# Substitutions in an antibody against a HotDog ACOT-type domain

The surface this antibody covers consists of β-strands and adjoining loops, where acidic and basic side chains lie beside hydrophobic patches. It belongs to a HotDog ACOT-type domain-containing protein from the PVC group. However believable they seem, all structures and binding effects here are computed, not measured.

Target sequence: MKTYGHHIIVRQEHLNQYGYLFGGHVLSVIDGLAYIASVRTFPGRNFVTRAIEHAEFMAPARLGDLIEFQFGVERVGITSVVVRVKMFVRCGSCKGTGNLSFDGKIVMVCVDAEGCPVPVERRPAK

Starting antibody Fv: VH: QVQLQQSGAELAKPGASVNLSCKASGYTSTDNKMHWVKQRPGQGLEWIGYILLSNGYTSYNQQFKDKATLTADKSSSTAYMQLSRLTYEDSSVYYCARPDNRRDPFADYLSVWGTGTTVTVSS VL: DVLMTQIPLSLPVSLGDQASISCRSSQNLSSYDGDNYLEWYLQKPGQSPKLLIYKASNRFSGVPDRFSGSGSGTDFTLKISRVEAEDLGVYYCFQTYSKTKTFGSGTKLEIK

Structure prediction before any mutation:
Amino acid sequence: MKTYGHHIIVRQEHLNQYGYLFGGHVLSVIDGLAYIASVRTFPGRNFVTRAIEHAEFMAPARLGDLIEFQFGVERVGITSVVVRVKMFVRCGSCKGTGNLSFDGKIVMVCVDAEGCPVPVERRPAK
Amino acid sequence: QVQLQQSGAELAKPGASVNLSCKASGYTSTDNKMHWVKQRPGQGLEWIGYILLSNGYTSYNQQFKDKATLTADKSSSTAYMQLSRLTYEDSSVYYCARPDNRRDPFADYLSVWGTGTTVTVSS
Amino acid sequence: DVLMTQIPLSLPVSLGDQASISCRSSQNLSSYDGDNYLEWYLQKPGQSPKLLIYKASNRFSGVPDRFSGSGSGTDFTLKISRVEAEDLGVYYCFQTYSKTKTFGSGTKLEIK
């Protein structure tokens, strides 16, 4: 399984009213990362998000924290791929020692120009 | 290879509290969940909850949330469980268990188990 | 909570027999990701549980190929094609679909 990395720094515009990284922004980033993993695995294909499942937010992140995402295609279906995403807070504050802060799966569906599901690949030869 | 070392047997009176420990050694990642499981003598397994060693995040089985308190010491890779207000029903073997993420960083299944700690509650 | 029912509770066998253990959940353990969040564990007498099967059908490393898991949704089966003495013990299914994880009641595989 190919695993990819992506880093961001928590910025002021992405904080909720409590000063923590907004969960909606996290979901926006992971959706984009799921697309990236999908198209890198199946070049020339298009994907749309069908579901986000088994999502768990396990720790907050704050202004200036370094965020690392680790993600990759975990399962390949007929018309879909499942991307696993973990998010780590790598420390941007002297108090923050936690690492894993999000874990979830994103189901991406391969689509044609009209948005209809199509196979991601031909049936594998055996 | 991850190994789990659990603390020794506990003998306690009803109403007391006990503290159990589970130390992970081998693979050094602390971003994995440590689960706790109860087994009464001659009976099945009951999931208590887990703790994330890296930051102390916990998830509890509702039935145990007022009985068990999970904590962790990241620097020593040790998970702790306190059982409070002990009754005879708390007499059990308590296991810790976790994934071994060496081959699959996304593994969630409980491939590594401690040897268990026996707690006996008697007057 | 997801209730996990195992059948039978006790399964006497002769060595070399095929054994079949059923696990039924009160809720669907599958999702759009195509995975079934069901695991099988064996606890031999006097030992800690050991993982056999994850995601309903994947054998864990080192588990003999006489063990096979199948099923989806709410109904799951563990089969042992030829029972050996080291297979004796209590088998548990374990669901990880919900936030509260639950074990089945256990099935004791024993010599008859």

Antibody residues are marked heavy or light, and numbering is sequential along each chain. Each step is compared with the incumbent, the best design so far.

## Step 1: heavy p.Phe106His

Problem: What happens when heavy p.Phe106His puts a smaller, polar ring in CDR-H3?

Solution: The variant underperforms in silico and is dropped. Heavy Phe106 rests against target Met1, Arg84 and Lys86, and its backbone hydrogen-bonds to Arg84. The histidine variant cannot be placed reliably, but a polar ring probably suits methionine and the hydrocarbon stems of these basic residues less well.

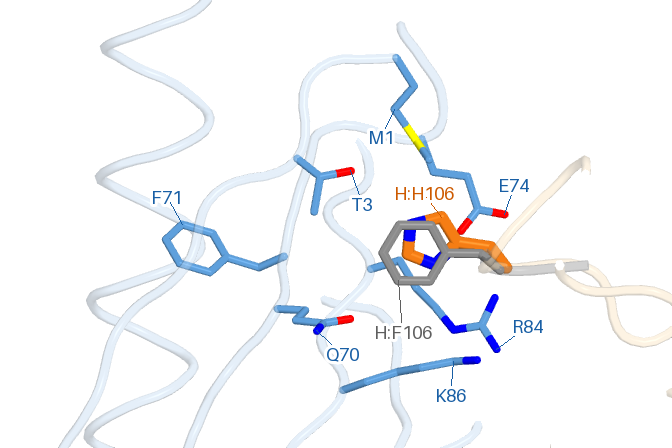
Heavy p.Phe106His is overlaid on the earlier design's pose near target Met1, Arg84 and Lys86, with the old side chain gray, the new one orange and target residues blue. Each close-up shows one of several predicted models, with close polar atoms joined by dashes; the text follows the consensus of the predictions, so the two can differ.

## Step 2: light p.Ser31Tyr

Problem: How does the design fare with the bulky ring of light p.Ser31Tyr in CDR-L1?

Solution: It underperforms in silico, so serine stays. Light Ser31 hydrogen-bonds to target Glu53, whereas the variant has no dependable pose. Tyrosine also has a hydroxyl, but may hold it too far out to make that bond.

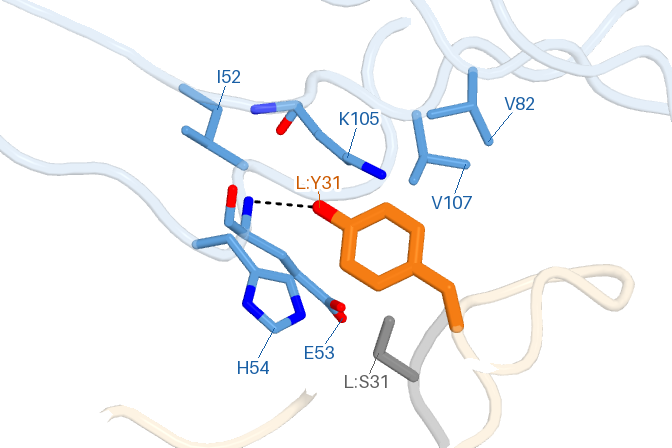
Light p.Ser31Tyr is shown near target Glu53, His54 and Lys105.

## Step 3: light p.Tyr37Arg

Problem: What comes of light p.Tyr37Arg, which trades a CDR-L1 ring for a positive charge?

Solution: In silico, the substitution underperforms and is set aside. Light Tyr37 lies against target His54 and hydrogen-bonds to it and to Lys105. Arginine's position is uncertain, but it likely disrupts this fit and may repel the lysine.

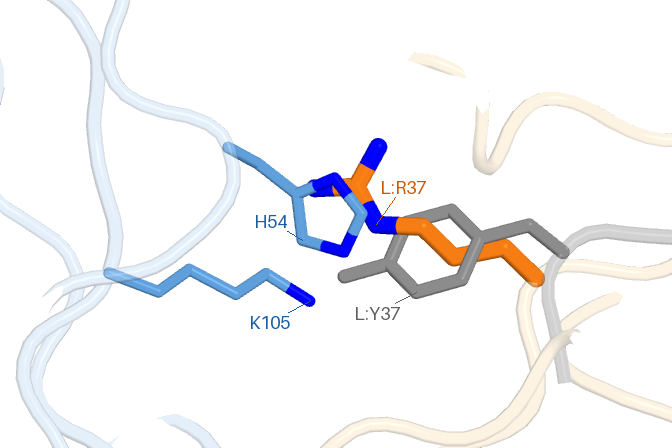
Light p.Tyr37Arg appears with target His54 and Lys105.

## Step 4: light p.Tyr37Phe

Problem: What if light p.Tyr37Phe removes only the hydroxyl at that position?

Solution: This also underperforms in silico, and tyrosine remains. Phenylalanine could still lean on target His54, but its side chain cannot make the hydrogen bonds to His54 and Lys105. No trustworthy pose emerges, though the result suggests that the ring alone is insufficient.

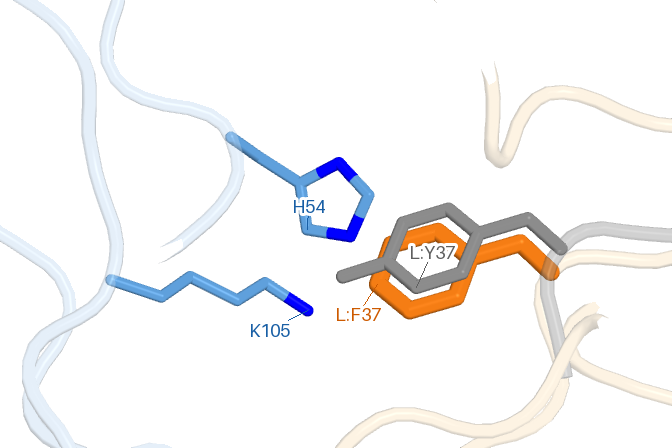
Target His54 and Lys105 are drawn beside light p.Tyr37Phe.

## Step 5: heavy p.Tyr50Arg

Problem: How does heavy p.Tyr50Arg, a new charge in CDR-H2, compare with the incumbent?

Solution: It underperforms in silico and is discarded. Heavy Tyr50 hydrogen-bonds to target Glu56, which already forms a salt bridge with heavy Lys33. The variant's placement is unresolved; another long, positive side chain may crowd that pair.

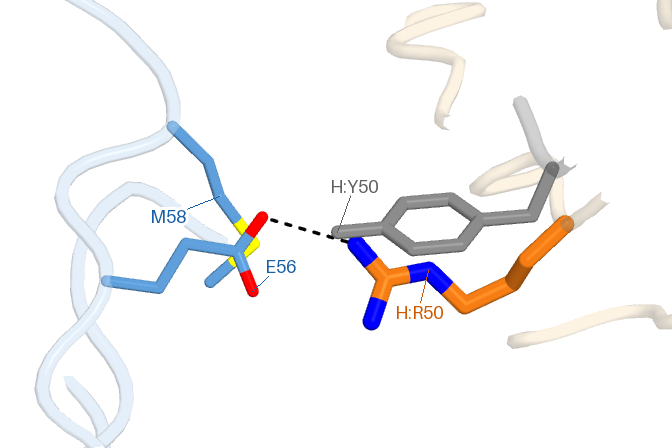
Heavy p.Tyr50Arg is shown with target Glu56 and Met58.

## Step 6: heavy p.Asn55Gly

Problem: What follows when heavy p.Asn55Gly removes a CDR-H2 side chain?

Solution: The variant outperforms in silico and becomes the incumbent. Heavy Asn55 hydrogen-bonds to the backbone of target Leu100, while glycine only grazes target Asn99. Light Tyr32 also loses its contact with target Ala51. These losses do not explain the gain; perhaps glycine lets the loop turn with less strain.

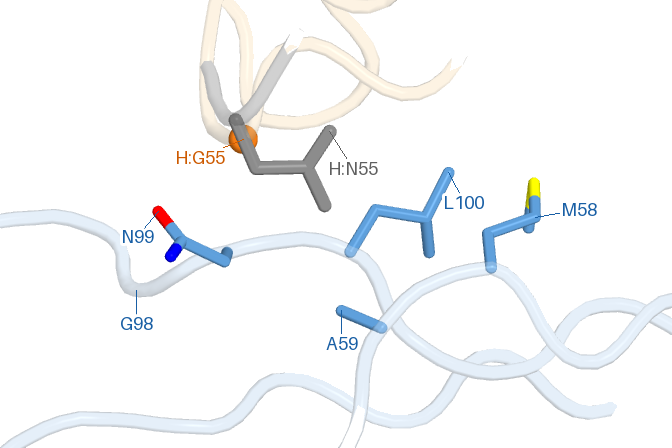
Heavy p.Asn55Gly appears near target Met58, Asn99 and Leu100.

## Step 7: heavy p.Asp108Asn

Problem: What is the effect of neutralizing a CDR-H3 acid with heavy p.Asp108Asn?

Solution: The design underperforms by a wide margin in silico, so aspartate stays. Heavy Asp108 forms a salt bridge with target Arg84, despite sitting near target Asp103. Asparagine yields no reliable pose, suggesting that this well-placed bridge outweighs any repulsion between the acids.

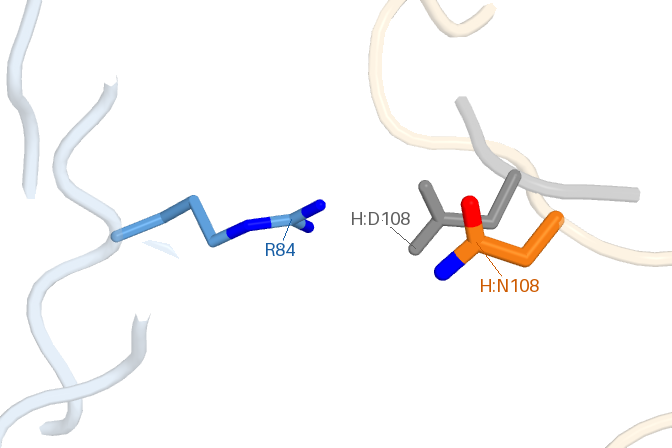
Heavy p.Asp108Asn is drawn beside target Arg84.

## Step 8: heavy p.Thr28Arg

Problem: Where does heavy p.Thr28Arg, in CDR-H1, leave the design?

Solution: It roughly matches the incumbent in silico and is not kept. Heavy Thr28 only brushes target Thr97. Arginine comes near the like charge of target Arg90, while framework residue heavy Lys74 gains a hydrogen bond to target Asn99. These effects may cancel, or this peripheral position may matter little.

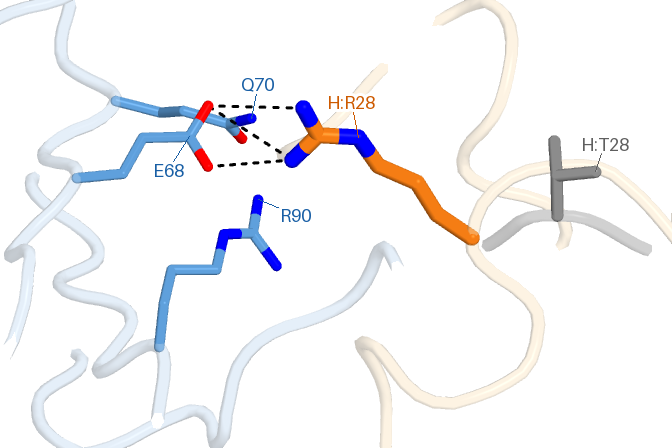
Heavy p.Thr28Arg is shown with target Glu68, Gln70 and Arg90.

## Step 9: heavy p.Asp108Glu

Problem: What if heavy p.Asp108Glu keeps the CDR-H3 charge but lengthens the side chain?

Solution: In silico it underperforms severely, and the incumbent stands. Glutamate could in principle replace aspartate's salt bridge to target Arg84, yet the variant cannot be positioned with confidence. Together with the asparagine result, this implies that both charge and reach matter.

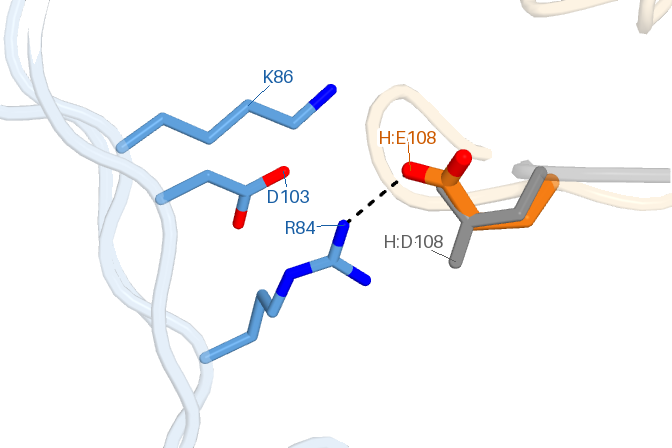
Target Arg84, Lys86 and Asp103 accompany heavy p.Asp108Glu.

## Step 10: heavy p.Tyr57Gly

Problem: How does the design respond when heavy p.Tyr57Gly removes a CDR-H2 ring?

Solution: It underperforms in silico, so tyrosine is retained. In the incumbent, heavy Tyr57 lies against target Met58. The variant's pose is uncertain, but glycine presumably leaves that hydrophobic side chain less covered.

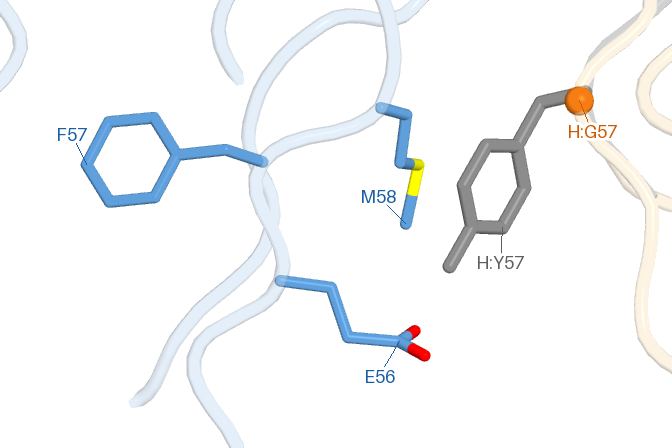
Heavy p.Tyr57Gly appears with target Glu56, Phe57 and Met58.

## Step 11: heavy p.Asp31Asn

Problem: What results when heavy p.Asp31Asn turns a CDR-H1 acid into an amide?

Solution: The substitution outperforms in silico and joins heavy Gly55 in the incumbent. Heavy Asp31 forms a salt bridge with target Lys86. Asparagine instead nestles against target Phe88, Asn99 and Leu100 and hydrogen-bonds to the backbone of Gly98 and Leu100. Unlike a carboxylate, its amide can donate hydrogen bonds and is easier to bury, which may explain the gain.

Elsewhere, heavy Lys74 shifts its hydrogen bond from the target Thr97 backbone to Asn99, which also bonds to the heavy Ser54 backbone. Light Tyr32 regains contact with target Ala51.

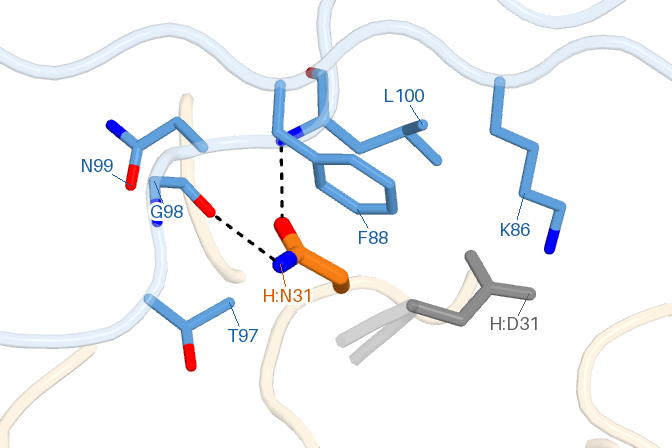
Heavy p.Asp31Asn is shown among target Lys86, Phe88, Gly98, Asn99 and Leu100.

## Step 12: light p.Asp33Val

Problem: How does light p.Asp33Val fare, with a branched, nonpolar side chain in CDR-L1?

Solution: It underperforms sharply in silico and is dropped. Light Asp33 sits against target Val82 and Lys105, forming a salt bridge with the lysine, while its backbone hydrogen-bonds to target Glu53 and Arg75. Valine gives no dependable pose. It removes a like charge near Glu53, but losing the bridge probably costs much more.

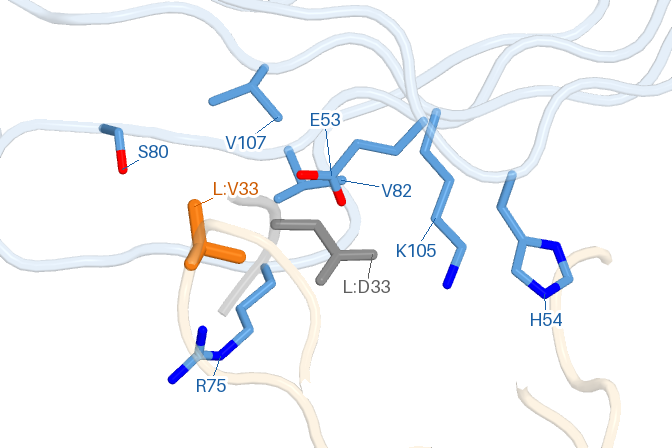
Light p.Asp33Val is drawn with target Glu53, Arg75, Val82 and Lys105.

## Step 13: light p.Lys55Leu

Problem: What happens when light p.Lys55Leu takes a positive charge out of CDR-L2?

Solution: The variant underperforms in silico, leaving lysine in place. Light Lys55 forms a salt bridge with target Glu74, although it lies near target Lys105. Leucine makes no consistent contact. Light Asp35 gains packing against target Arg75, but light Asp33 loses its backbone bond to target Glu53 and its packing and bridge with Lys105. The cost thus seems to spread into CDR-L1.

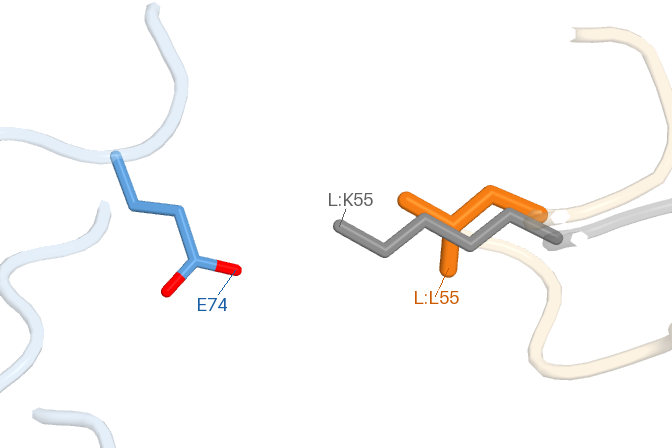
Light p.Lys55Leu appears beside target Glu74.

## Step 14: heavy p.Phe106Trp

Problem: What comes of enlarging the CDR-H3 ring with heavy p.Phe106Trp?

Solution: The variant outperforms the incumbent in silico and replaces it. Tryptophan preserves phenylalanine's packing against target Met1, Arg84 and Lys86 and the backbone bond to Arg84, and it also reaches target Gln70. The broader ring plausibly covers this patch more fully.

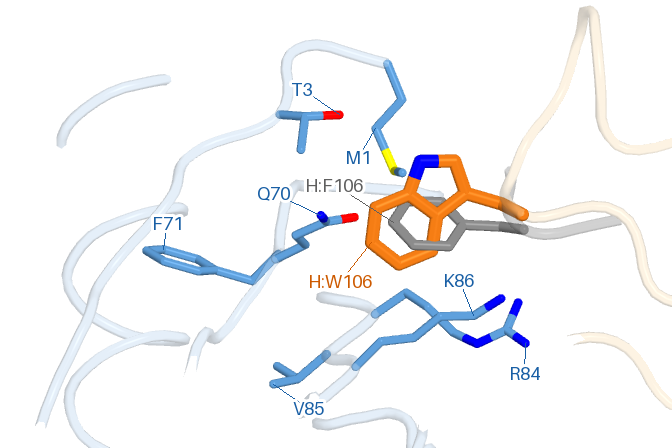
Heavy p.Phe106Trp is shown with target Met1, Gln70, Arg84 and Lys86.

## The resulting design

The best design overall carries heavy p.Asn55Gly, p.Asp31Asn and p.Phe106Trp. It far outperforms the starting antibody in silico, and its interface is predicted with moderate confidence.

Final sequence: VH: QVQLQQSGAELAKPGASVNLSCKASGYTSTNNKMHWVKQRPGQGLEWIGYILLSGGYTSYNQQFKDKATLTADKSSSTAYMQLSRLTYEDSSVYYCARPDNRRDPWADYLSVWGTGTTVTVSS VL: DVLMTQIPLSLPVSLGDQASISCRSSQNLSSYDGDNYLEWYLQKPGQSPKLLIYKASNRFSGVPDRFSGSGSGTDFTLKISRVEAEDLGVYYCFQTYSKTKTFGSGTKLEIK

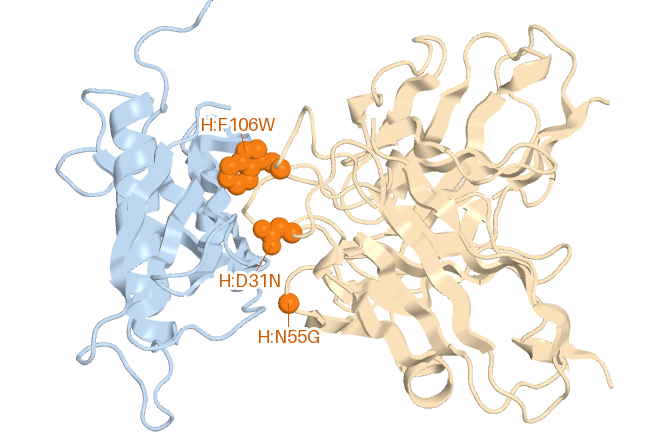
The whole final complex shows the target in pale blue and the binder in pale orange, with side chains that differ from the start as orange spheres.

## What does this target want from a binder?

On the heavy chain, the predictions favor a large aromatic at 106, against target Met1, Gln70, Arg84 and Lys86, and aspartate at 108, paired with Arg84. They prefer a neutral amide at heavy 31, beside the target's Gly98 to Leu100 loop, and glycine at heavy 55. Tyrosines suit heavy 50 and 57, facing target Glu56 and Met58.

On the light chain, they favor keeping the polar network: small Ser31 by target Glu53, acidic Asp33 by target Lys105, and Tyr37 with its hydroxyl by target His54 and Lys105. Lysine is preferred to leucine at light 55, although its bridge to target Glu74 is absent from the final model.

The predictions disfavor replacing these charged residues with neutral ones, lengthening heavy Asp108, putting a bulky ring at light 31, shrinking the contact rings, or exchanging heavy Tyr50 or light Tyr37 for arginine.